Designing a minibinder against a bacterial ADP-ribosylglycohydrolase

The target is an ADP-ribosylglycohydrolase from Bacteria, and the binder is a small protein of 63 residues.

Target sequence: MLLGAAIGDIAGSRFELNNYRRTDFDFITADCGFTDDTVCTVAVAEWALTNFTADLVPIMKKWCNKYPNAGYGGTFYHWIKFNADPKPYNSWGNGSAMRVSPVGWLCNDIESVLEYAKKSAEITHNHPEGIKGAQATAAAIYFARIGKTKSFIKDFIEQNFHYNLNQTCDEIRPTYRFDVSCQGTVPQAIVAFLESNDFEHAIRLAISLGGDSDTLAAITGSIAEAFYKEIPEAIKSKAIQLLPKEFIDILSRVKHV

Starting binder, the first reference: MDKDELDEAFRKNPTPENIEEFAKTLDPEERRALFRYLAGLNDEIPEDEREMYMIIIQKFFIK

Here is the predicted structure of the unmutated complex.
């Protein structure tokens, strides 16, 4: 069952407007909930389960219109609500990366990962940075899933996407502010993963950076799930209670390793 | 004005004044949704103005 992105979204959701900037918080509380990050991830999961043969646009619109109050960006909101023939709008936002985890789970080689990460982004986020963020995230998930080291993942991402992954969380945190760009989210989320010791710690580090805390945590959580394999049962149980059954039905079908 | 009228005014013309007046009617979850909506209009903001825009919208929503 694919839960890493959803758990990150849920755990980070309450900190978006009140960044905590430390790691010692109650992981999931009554004021946590899923947001558009999770809804969009479910849509990409459904698409990926068709072996990427269906059209993602109507799948995305279907899920997002079922959950219209999940907290979509303004341009994306108009794309799902008011646009009968929606076109990509050259977004560079982190929304492409936040939803891509099913691609990293269901593809069998890096070429397919990069191809379908790009296709998942391009329906809205066809700016080069939007595509790059999705591809880097999906590649990190893929290599984590197949057992590559953190060192390998770091080197691959730096060499192929030119993100700087050399800062620590302590070096990022003092100046890092809310940033909705892929280039201002994905490198930071990967650093939180690289510095982590387990799944929960990865998400705690991501949230501690501040900024767009649920999207940072969704990206970090998706990579950490693939790398650590195990989610603590208490965290998993709380997250499932907060997710609609129809999300669980889709996410439970994402099985590769 | 009531909440629905303020919502309509804000969506047609998201000036600082319309944002502030609508935001006053919102509970914490609704305030987060408004912030996400505004943060996701970055494609309409010239690249050299985006940093200042993000500082300004954060000012409306930081406790």
């Amino acid at each position: 069952m694919l839960l890493g992105a959803a758990i990150g979204d849920i755990a980070g959701s309450r900190f978006e407007l009140n960044n905590y900037r430390r790691t010692d918080f109650d992981f999931i509380t009554a004021d946590c909930g899923f947001t558009d990050d999770t809804v969009c991830t479910v849509a990409v999961a459904e698409w990926a389960l068709t072996n990427f043969t269906a059209d993602l646009v109507p799948i995305m619109k279907k899920w997002c219109n079922k959950y219209p109050n999940a907290g979509y960006g303004g341009t994306f909101y108009h794309w799902i609500k008011f646009n009968a023939d929606p076109k990509p709008y050259n977004s560079w936002g982190n929304g492409s990366a936040m939803r891509v985890s099913p691609v990293g789970w269901l593809c069998n080689d890096i070429e397919s990962v990069l191809e379908y990460a790009k296709k998942s982004a391009e329906i809205t986020h066809n700016h080069p940075e939007g595509i790059k963020g999705a591809q880097a995230t999906a590649a990190a998930i893929y290599f984590a899933r197949i057992g590559k080291t953190k060192s390998f993942i770091k080197d691959f991402i730096e060499q192929n996407f030119h993100y700087n992954l050399n800062q620590t969380c302590d070096e990022i945190r003092p100046t890092y502010r809310f940033d909705v760009s892929c280039q201002g989210t994905v490198p930071q989320a990967i650093v939180a993963f690289l510095e982590s010791n387990d799944f929960e710690h990865a998400i705690r580090l991501a949230i501690s950076l501040g900024g767009d805390s649920d999207t940072l945590a969704a990206i970090t959580g998706s990579i950490a799930e693939a790398f650590y394999k195990e989610i603590p049962e208490a965290i998993k149980s709380k997250a499932i209670q907060l997710l609609p059954k129809e999300f669980i039905d889709i996410l439970s079908r994402v099985k590769h390793v | 004005m009531d909440k629905d009228e303020l919502d309509e005014a804000f969506r047609k013309n998201p000036t600082p004044e319309n944002i502030e007046e609508f935001a006053k009617t919102l509970d914490p979850e609704e305030r987060r949704a408004l912030f996400r909506y505004l943060a996701g209009l970055n494609d309409e903001i010239p690249e050299d103005e985006r940093e200042m825009y993000m500082i300004i919208i954060q000012k409306f929503f930081i406790k």

The structures and the effects on binding described here all come from computation; they are plausible estimates from a prediction model, and none has been measured.

The first mutant carries Arg50Leu. Arg50 sits on the binder's helix 4, where its side chain lies against the target's Trp92. Predicted affinity for the target: worsened. The model gives no trustworthy placement for Leu50, so its new contacts cannot be read. A likely reason is that leucine is shorter and uncharged, and covers the broad aromatic face of Trp92 less well than arginine. The reference is unchanged.

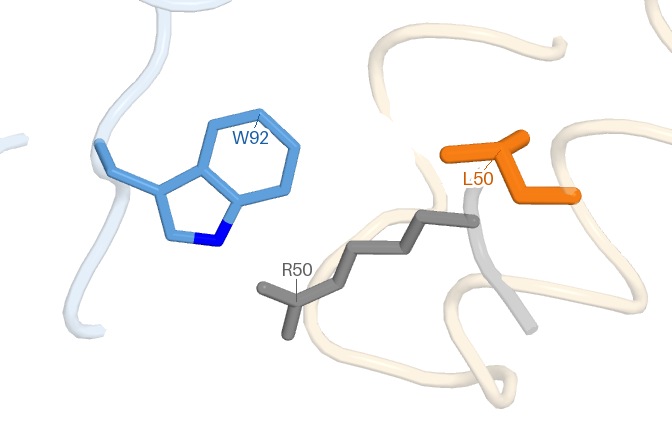
Close-up of Arg50Leu near the target's Trp92, with the old side chain in gray, the new one in orange and the target's residue in blue. Each close-up shows one of several predicted models, with close polar atoms joined by dashes; the discussion ignores those that don't recur across predictions.

The next mutant combines Gly40Phe and Asp43Gly, both on helix 3. In the reference, Gly40 hydrogen-bonds through its backbone to the target's Thr75, and Asp43 touches the target's Ser91. The thing to know about this pair is that it is predicted to weaken the interaction with the target severely. Neither new residue is placed reliably. Glycine has no side chain, so the bulk of phenylalanine probably crowds a place where the two proteins run close together, though the pair does not show how much each edit contributes. The reference stays as it was.

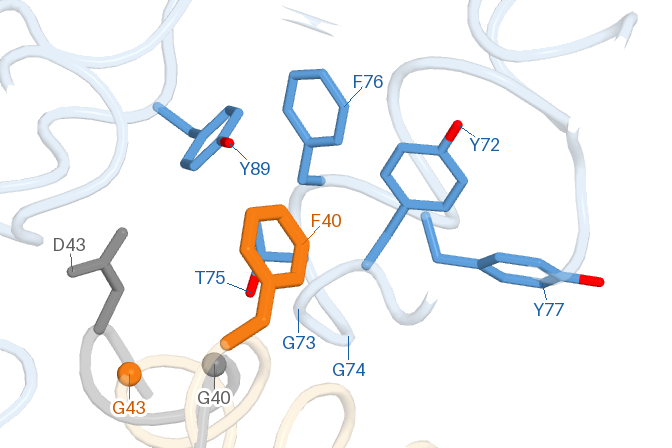
Close-up of Gly40Phe and Asp43Gly, with target residues including Gly74, Thr75, Tyr77 and Tyr89.

Arg36Phe and Tyr37Ser change two neighbors on helix 3. Arg36 forms salt bridges with the target's Glu16, Asp36, Asp37 and Asp214, and also touches Thr35 and Gly71. Tyr37 pairs backbone to backbone with Gly74, lies against Gly74 and Tyr77, and hydrogen-bonds to His78. When both edits are applied, contact with the target should weaken. The binder settles into a different pose, in which Phe36 rests on Trp92 and Ser37 has no lasting contact. Phenylalanine cannot replace arginine's charge, and serine is much smaller than tyrosine; either loss may matter. The reference is kept.

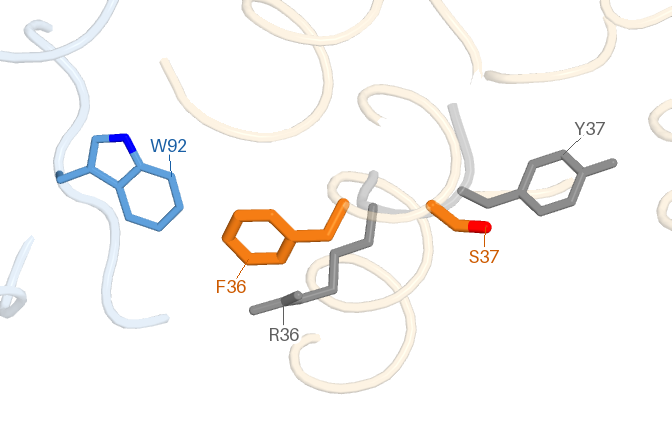
Close-up of Arg36Phe and Tyr37Ser in the new pose, with the target's Trp92.

Another mutant pairs Phe35Gln with Gly40Asp, again on helix 3. Phe35 nestles against the target's Glu16, Leu17 and Phe178, while Gly40 makes the backbone hydrogen bonds to Thr75 already described. Predicted affinity for the target: much worsened. No dependable position emerges for either new side chain. Polar glutamine is probably a poor partner for the nonpolar Leu17 and Phe178, but the effect of Gly40Asp cannot be separated from it. The reference does not change.

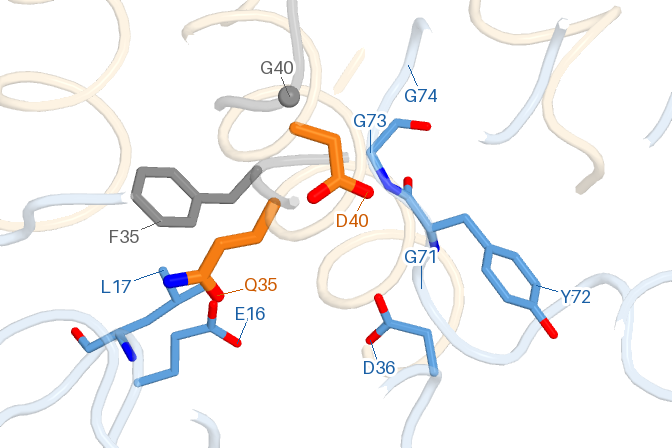
Close-up of Phe35Gln and Gly40Asp, with target residues including Glu16, Leu17, Gly73 and Gly74.

Arg36Trp comes together with Glu44Gln. Arg36 holds the cluster of acidic target residues, and Glu44, farther along helix 3, hydrogen-bonds to the target's Thr75. The thing to know about this mutant is that it is predicted to leave the interaction with the target about where it was, so the reference remains in place. Trp36 hydrogen-bonds to Glu16 and touches Glu16, Phe178 and Asp212. Gln44 keeps only a slight contact with Thr75, which Asp43 now touches as well. The large aromatic surface of tryptophan may make up for the lost charge pairing.

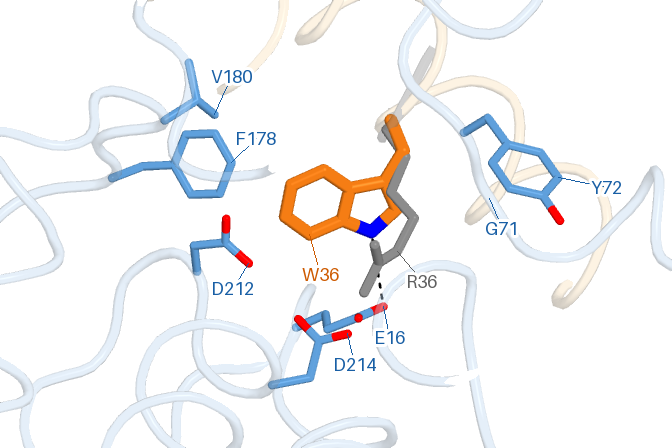
Close-up of Arg36Trp, with target residues including Glu16, Phe178, Asp212 and Asp214.

The following mutant has three edits: Glu44Asp on helix 3, Gln58Ser on helix 4 and Lys63Val at the chain's end. Glu44 hydrogen-bonds to Thr75, Gln58 lies against Phe178, and Lys63 has no lasting contact with the target. When the three are applied, contact with the target should weaken. None of the new side chains is placed with confidence. Serine is shorter than glutamine and probably covers Phe178 less well, but the three edits cannot be told apart. The reference carries on unaltered.

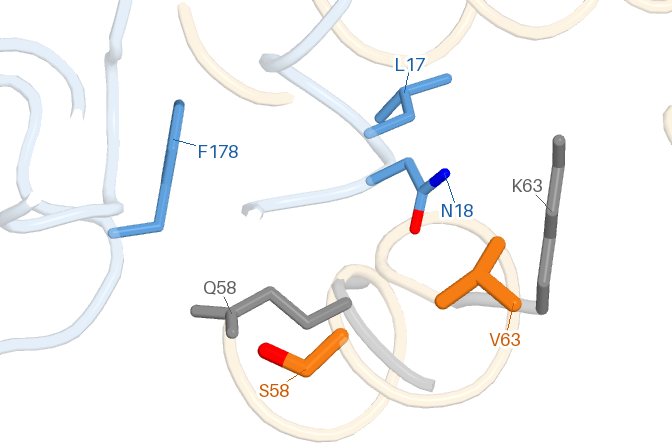
Close-up of Gln58Ser and Lys63Val, with the target's Leu17, Asn18 and Phe178.

Phe35Trp and Leu41Asn both fall on helix 3. Phe35 contacts Glu16, Leu17 and Phe178, and Leu41 contacts the target's Gly74. Predicted affinity for the target: worsened. The pose shifts, leaving Trp35 with only a light touch on Trp92 and Asn41 with no steady partner. Trp35 is larger than phenylalanine and may not fit the same space, while Asn41 gives up a nonpolar side chain; the mutant does not say which counts more. The reference is retained.

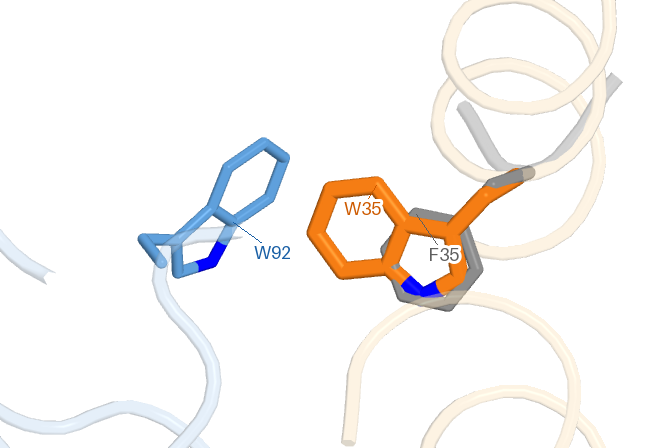
Close-up of Phe35Trp in the new pose, with the target's Trp92.

A single edit, Lys3Tyr, falls on helix 1, where Lys3 has no lasting contact with the target. The thing to know about Lys3Tyr is that it is predicted to strengthen the interaction with the target, and this mutant becomes the new reference. Tyr3 lies against the target's Tyr77. Nearby, Asp4 now hydrogen-bonds to Tyr77 and Arg11 touches His78, while Ala39 reaches Phe178. In exchange, Arg32 loses its contact with Glu16, and Tyr37 loses its contacts with the side chains of Tyr77 and His78. The gain probably reflects an aromatic side chain meeting an aromatic partner.

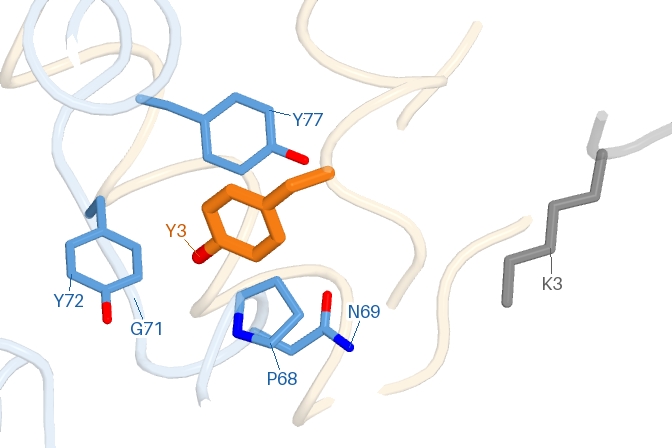
Close-up of Lys3Tyr, with target residues including Pro68, Asn69, Tyr72 and Tyr77.

On this new reference, one mutant joins Asp7Glu on helix 1, Leu41Tyr on helix 3 and Phe61Met on helix 4. Asp7 grazes Gly74, Tyr77 and His78; Leu41 touches Gly74 and hydrogen-bonds through its backbone to Thr75; Phe61 grazes Leu17. When these edits are applied, contact with the target should weaken greatly. The model cannot settle any of the three new residues. Tyrosine at 41 may be too bulky beside Gly74, though the other edits could share the blame. The reference is not replaced.

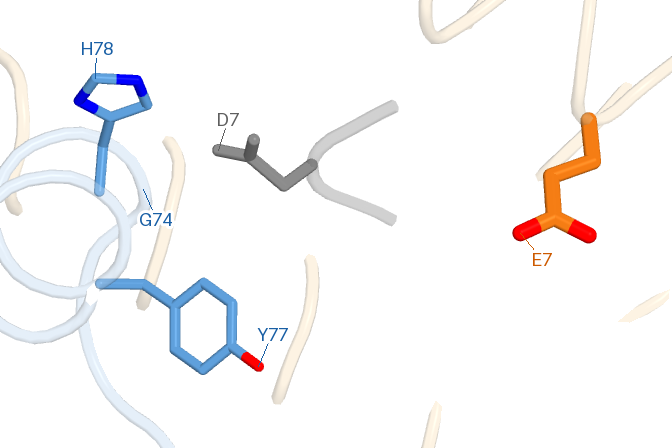
Close-up of Asp7Glu, with the target's Gly74, Tyr77 and His78.

Phe10Val, Asn42Ala and Phe60Ile are tested together. Phe10 on helix 1 and Phe60 on helix 4 have no steady contact with the target, whereas Asn42 on helix 3 lightly touches Thr75, Ser91 and Trp92. Predicted affinity for the target: improved, and all three edits pass into the reference. Ala42 now sits firmly against Trp92, and Tyr3 gains a hydrogen bond to the backbone of Tyr72. Val10 and Ile60 still touch nothing on the target. Small, nonpolar alanine plausibly suits Trp92 better than polar asparagine, but the gain cannot be assigned to one edit.

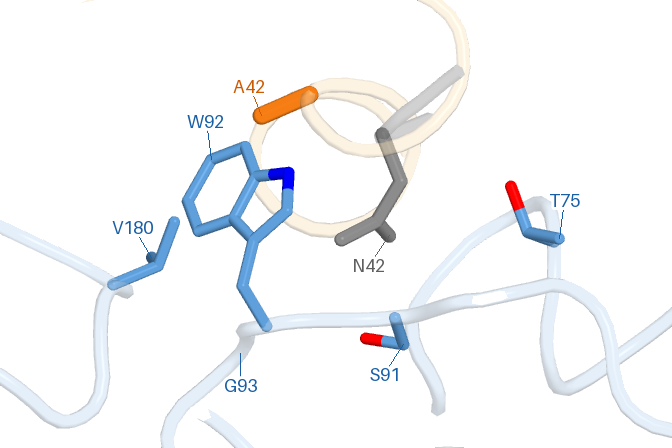
Close-up of Asn42Ala, with target residues including Thr75, Ser91 and Trp92.

Arg11Tyr alters helix 1, where Arg11 touches the target's His78 and hydrogen-bonds to it. The thing to know about Arg11Tyr is that it is predicted to leave the interaction with the target much the same, and the reference stands. Tyr11 still lies against His78 but lacks the hydrogen bond. Tyr37 now supplies one to His78, and Tyr3 touches Asn69. These substitutions of one contact for another may explain the even result.

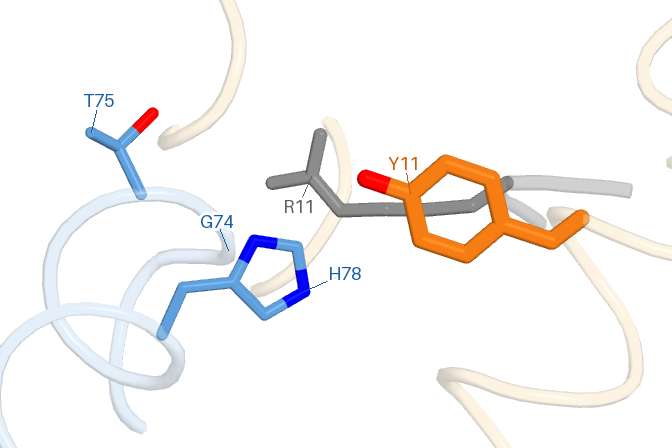
Close-up of Arg11Tyr, with the target's Gly74, Thr75 and His78.

Arg11Glu is then combined with Ala39Glu and Ala42Gly on helix 3. Arg11 contacts His78, Ala39 touches Phe178, and Ala42 lies on Trp92. When all three are applied, contact with the target should weaken. Glu11 has no lasting contact, Gly42 only grazes Trp92, and Glu39 touches Phe178 and Val180 but comes close to Asp212. Tyr37 does gain a hydrogen bond to His78. Repulsion between the like charges of Glu39 and Asp212 is a probable factor, though not an isolated one. The reference holds.

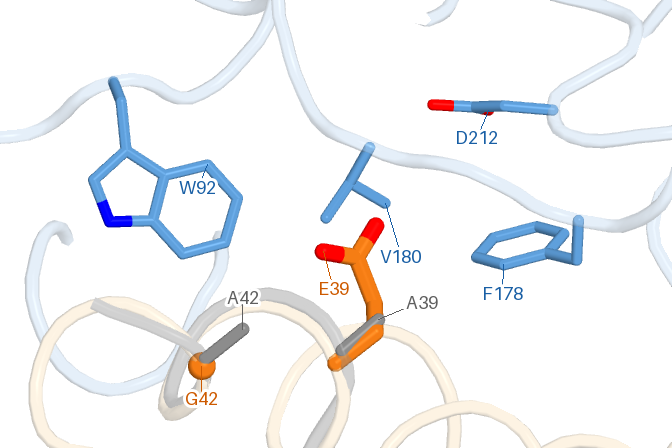
Close-up of Ala39Glu and Ala42Gly, with the target's Trp92, Phe178, Val180 and Asp212.

Ile62Asn falls in the loop at the binder's end, where Ile62 touches the target's Leu17 and Phe178. Predicted affinity for the target: maintained, so the reference is left alone. Asn62 makes no steady contact with the target. The loss of two nonpolar contacts would suggest some cost, and the contacts do not explain why none appears.

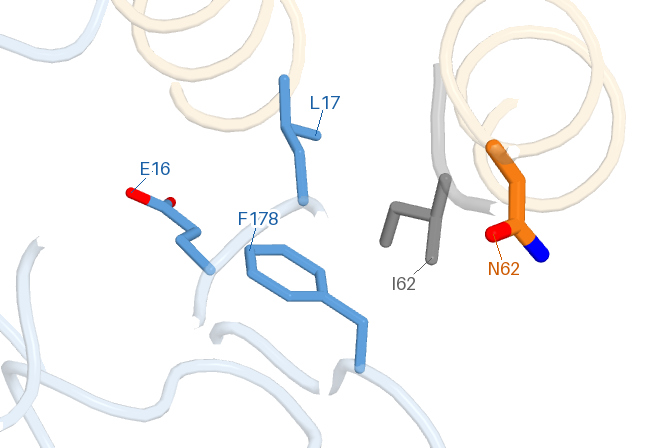
Close-up of Ile62Asn, with the target's Glu16, Leu17 and Phe178.

Tyr3Phe and Ala9Ile are both on helix 1. Tyr3 touches Gly71, Tyr72 and Tyr77 and hydrogen-bonds to the backbone of Tyr72, while Ala9 has no steady contact. The thing to know about this pair is that it is predicted to strengthen the interaction with the target, and both edits join the reference. Phe3 now lies against Tyr77, His78, Lys81 and Phe82, and its backbone hydrogen-bonds to Tyr77. Asp43 gains contact with Thr75, while Asp4 loses its hydrogen bond to Tyr77 and its salt bridge with Lys81. Phenylalanine's nonpolar ring probably suits this largely aromatic patch; Ile9 still touches nothing on the target, but its share is untested.

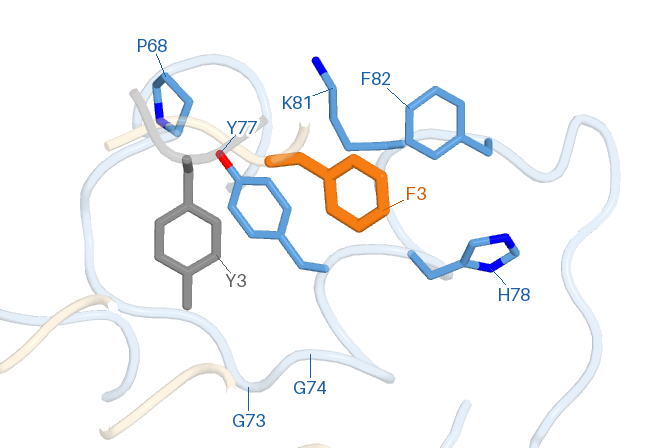
Close-up of Tyr3Phe, with target residues including Tyr77, His78, Lys81 and Phe82.

Arg36Lys and Ala42Ser return to helix 3. Arg36 pairs with Glu16, Asp36 and Asp214 and hydrogen-bonds to Thr35; Ala42 rests on Trp92. When both are applied, contact with the target should weaken. Lys36 keeps its salt bridges with Asp36 and Asp214 but not the one with Glu16, and Ser42 still touches Trp92. Asp4 regains its bonds to Tyr77 and Lys81, while Phe3 loses its backbone hydrogen bond to Tyr77 and its contact with His78. The weaker charge pairing at 36 may contribute, but Ala42Ser cannot be excluded. The reference persists.

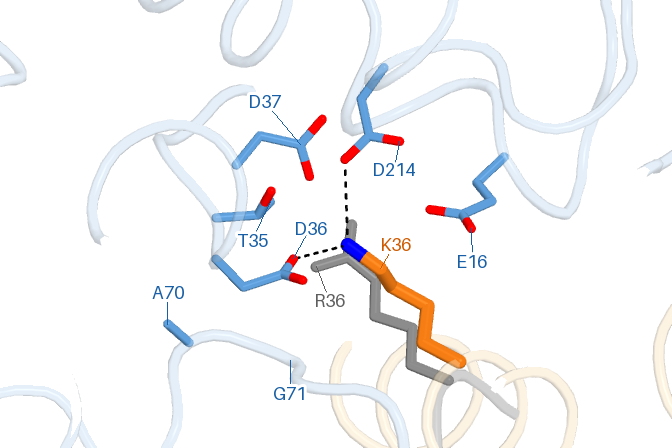
Close-up of Arg36Lys, with target residues including Glu16, Thr35, Asp36 and Asp214.

Asp2Glu and Phe3Leu sit at the start of the binder. Asp2 grazes Asn69 and Tyr77, and Phe3 covers Tyr77, His78, Lys81 and Phe82. Predicted affinity for the target: worsened. Glu2 only grazes Asn69, and Leu3 keeps Tyr77 alone, although Asp4 gains a backbone hydrogen bond to Tyr77 and Asp7 a hydrogen bond to His78. Leucine lacks an aromatic ring and probably covers this patch less fully. The reference again stays.

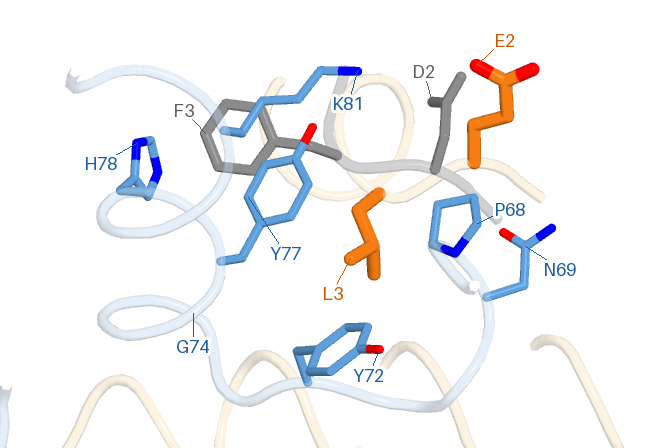
Close-up of Asp2Glu and Phe3Leu, with target residues including Asn69, Tyr77, His78 and Lys81.

The best design overall is therefore the reference carrying Lys3Phe, Ala9Ile, Phe10Val, Asn42Ala and Phe60Ile relative to the start. It is predicted to bind far better than the starting binder.

Best design: MDFDELDEIVRKNPTPENIEEFAKTLDPEERRALFRYLAGLADEIPEDEREMYMIIIQKIFIK

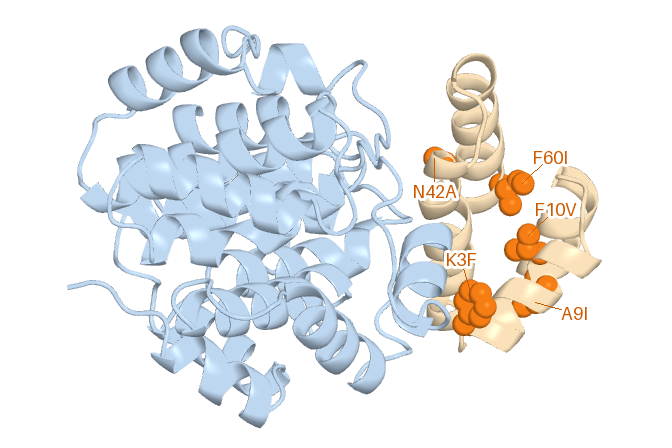
The whole final complex, with the target in pale blue, the binder in pale orange and the side chains that differ from the start as orange spheres.

Taken together, the predictions favor a binder that meets this target in four places. At position 3, an aromatic side chain suits the patch around Tyr77 and His78; tyrosine improves on lysine, and the mutant with phenylalanine does better still. At position 35, phenylalanine fills the space by Leu17 and Phe178, and both mutants that replace it do worse, though always with a second edit. At position 36, arginine answers the acidic Glu16, Asp36 and Asp214; tryptophan appears tolerable, while the mutants with lysine or phenylalanine fall behind. Along Gly74 and Thr75, the backbone of helix 3 does much of the work, so Gly40 is best left without a side chain and Leu41 left as leucine, with the caution that neither was tested alone. Near Trp92, Arg50 is worth keeping, and a small nonpolar alanine at 42 looks favorable. Positions 11 and 62 are more forgiving, since tyrosine at 11 and asparagine at 62 cost little by prediction. What to avoid is bulk against Gly74 and Thr75, polar replacements at 35, and, more tentatively, added negative charge near Asp212.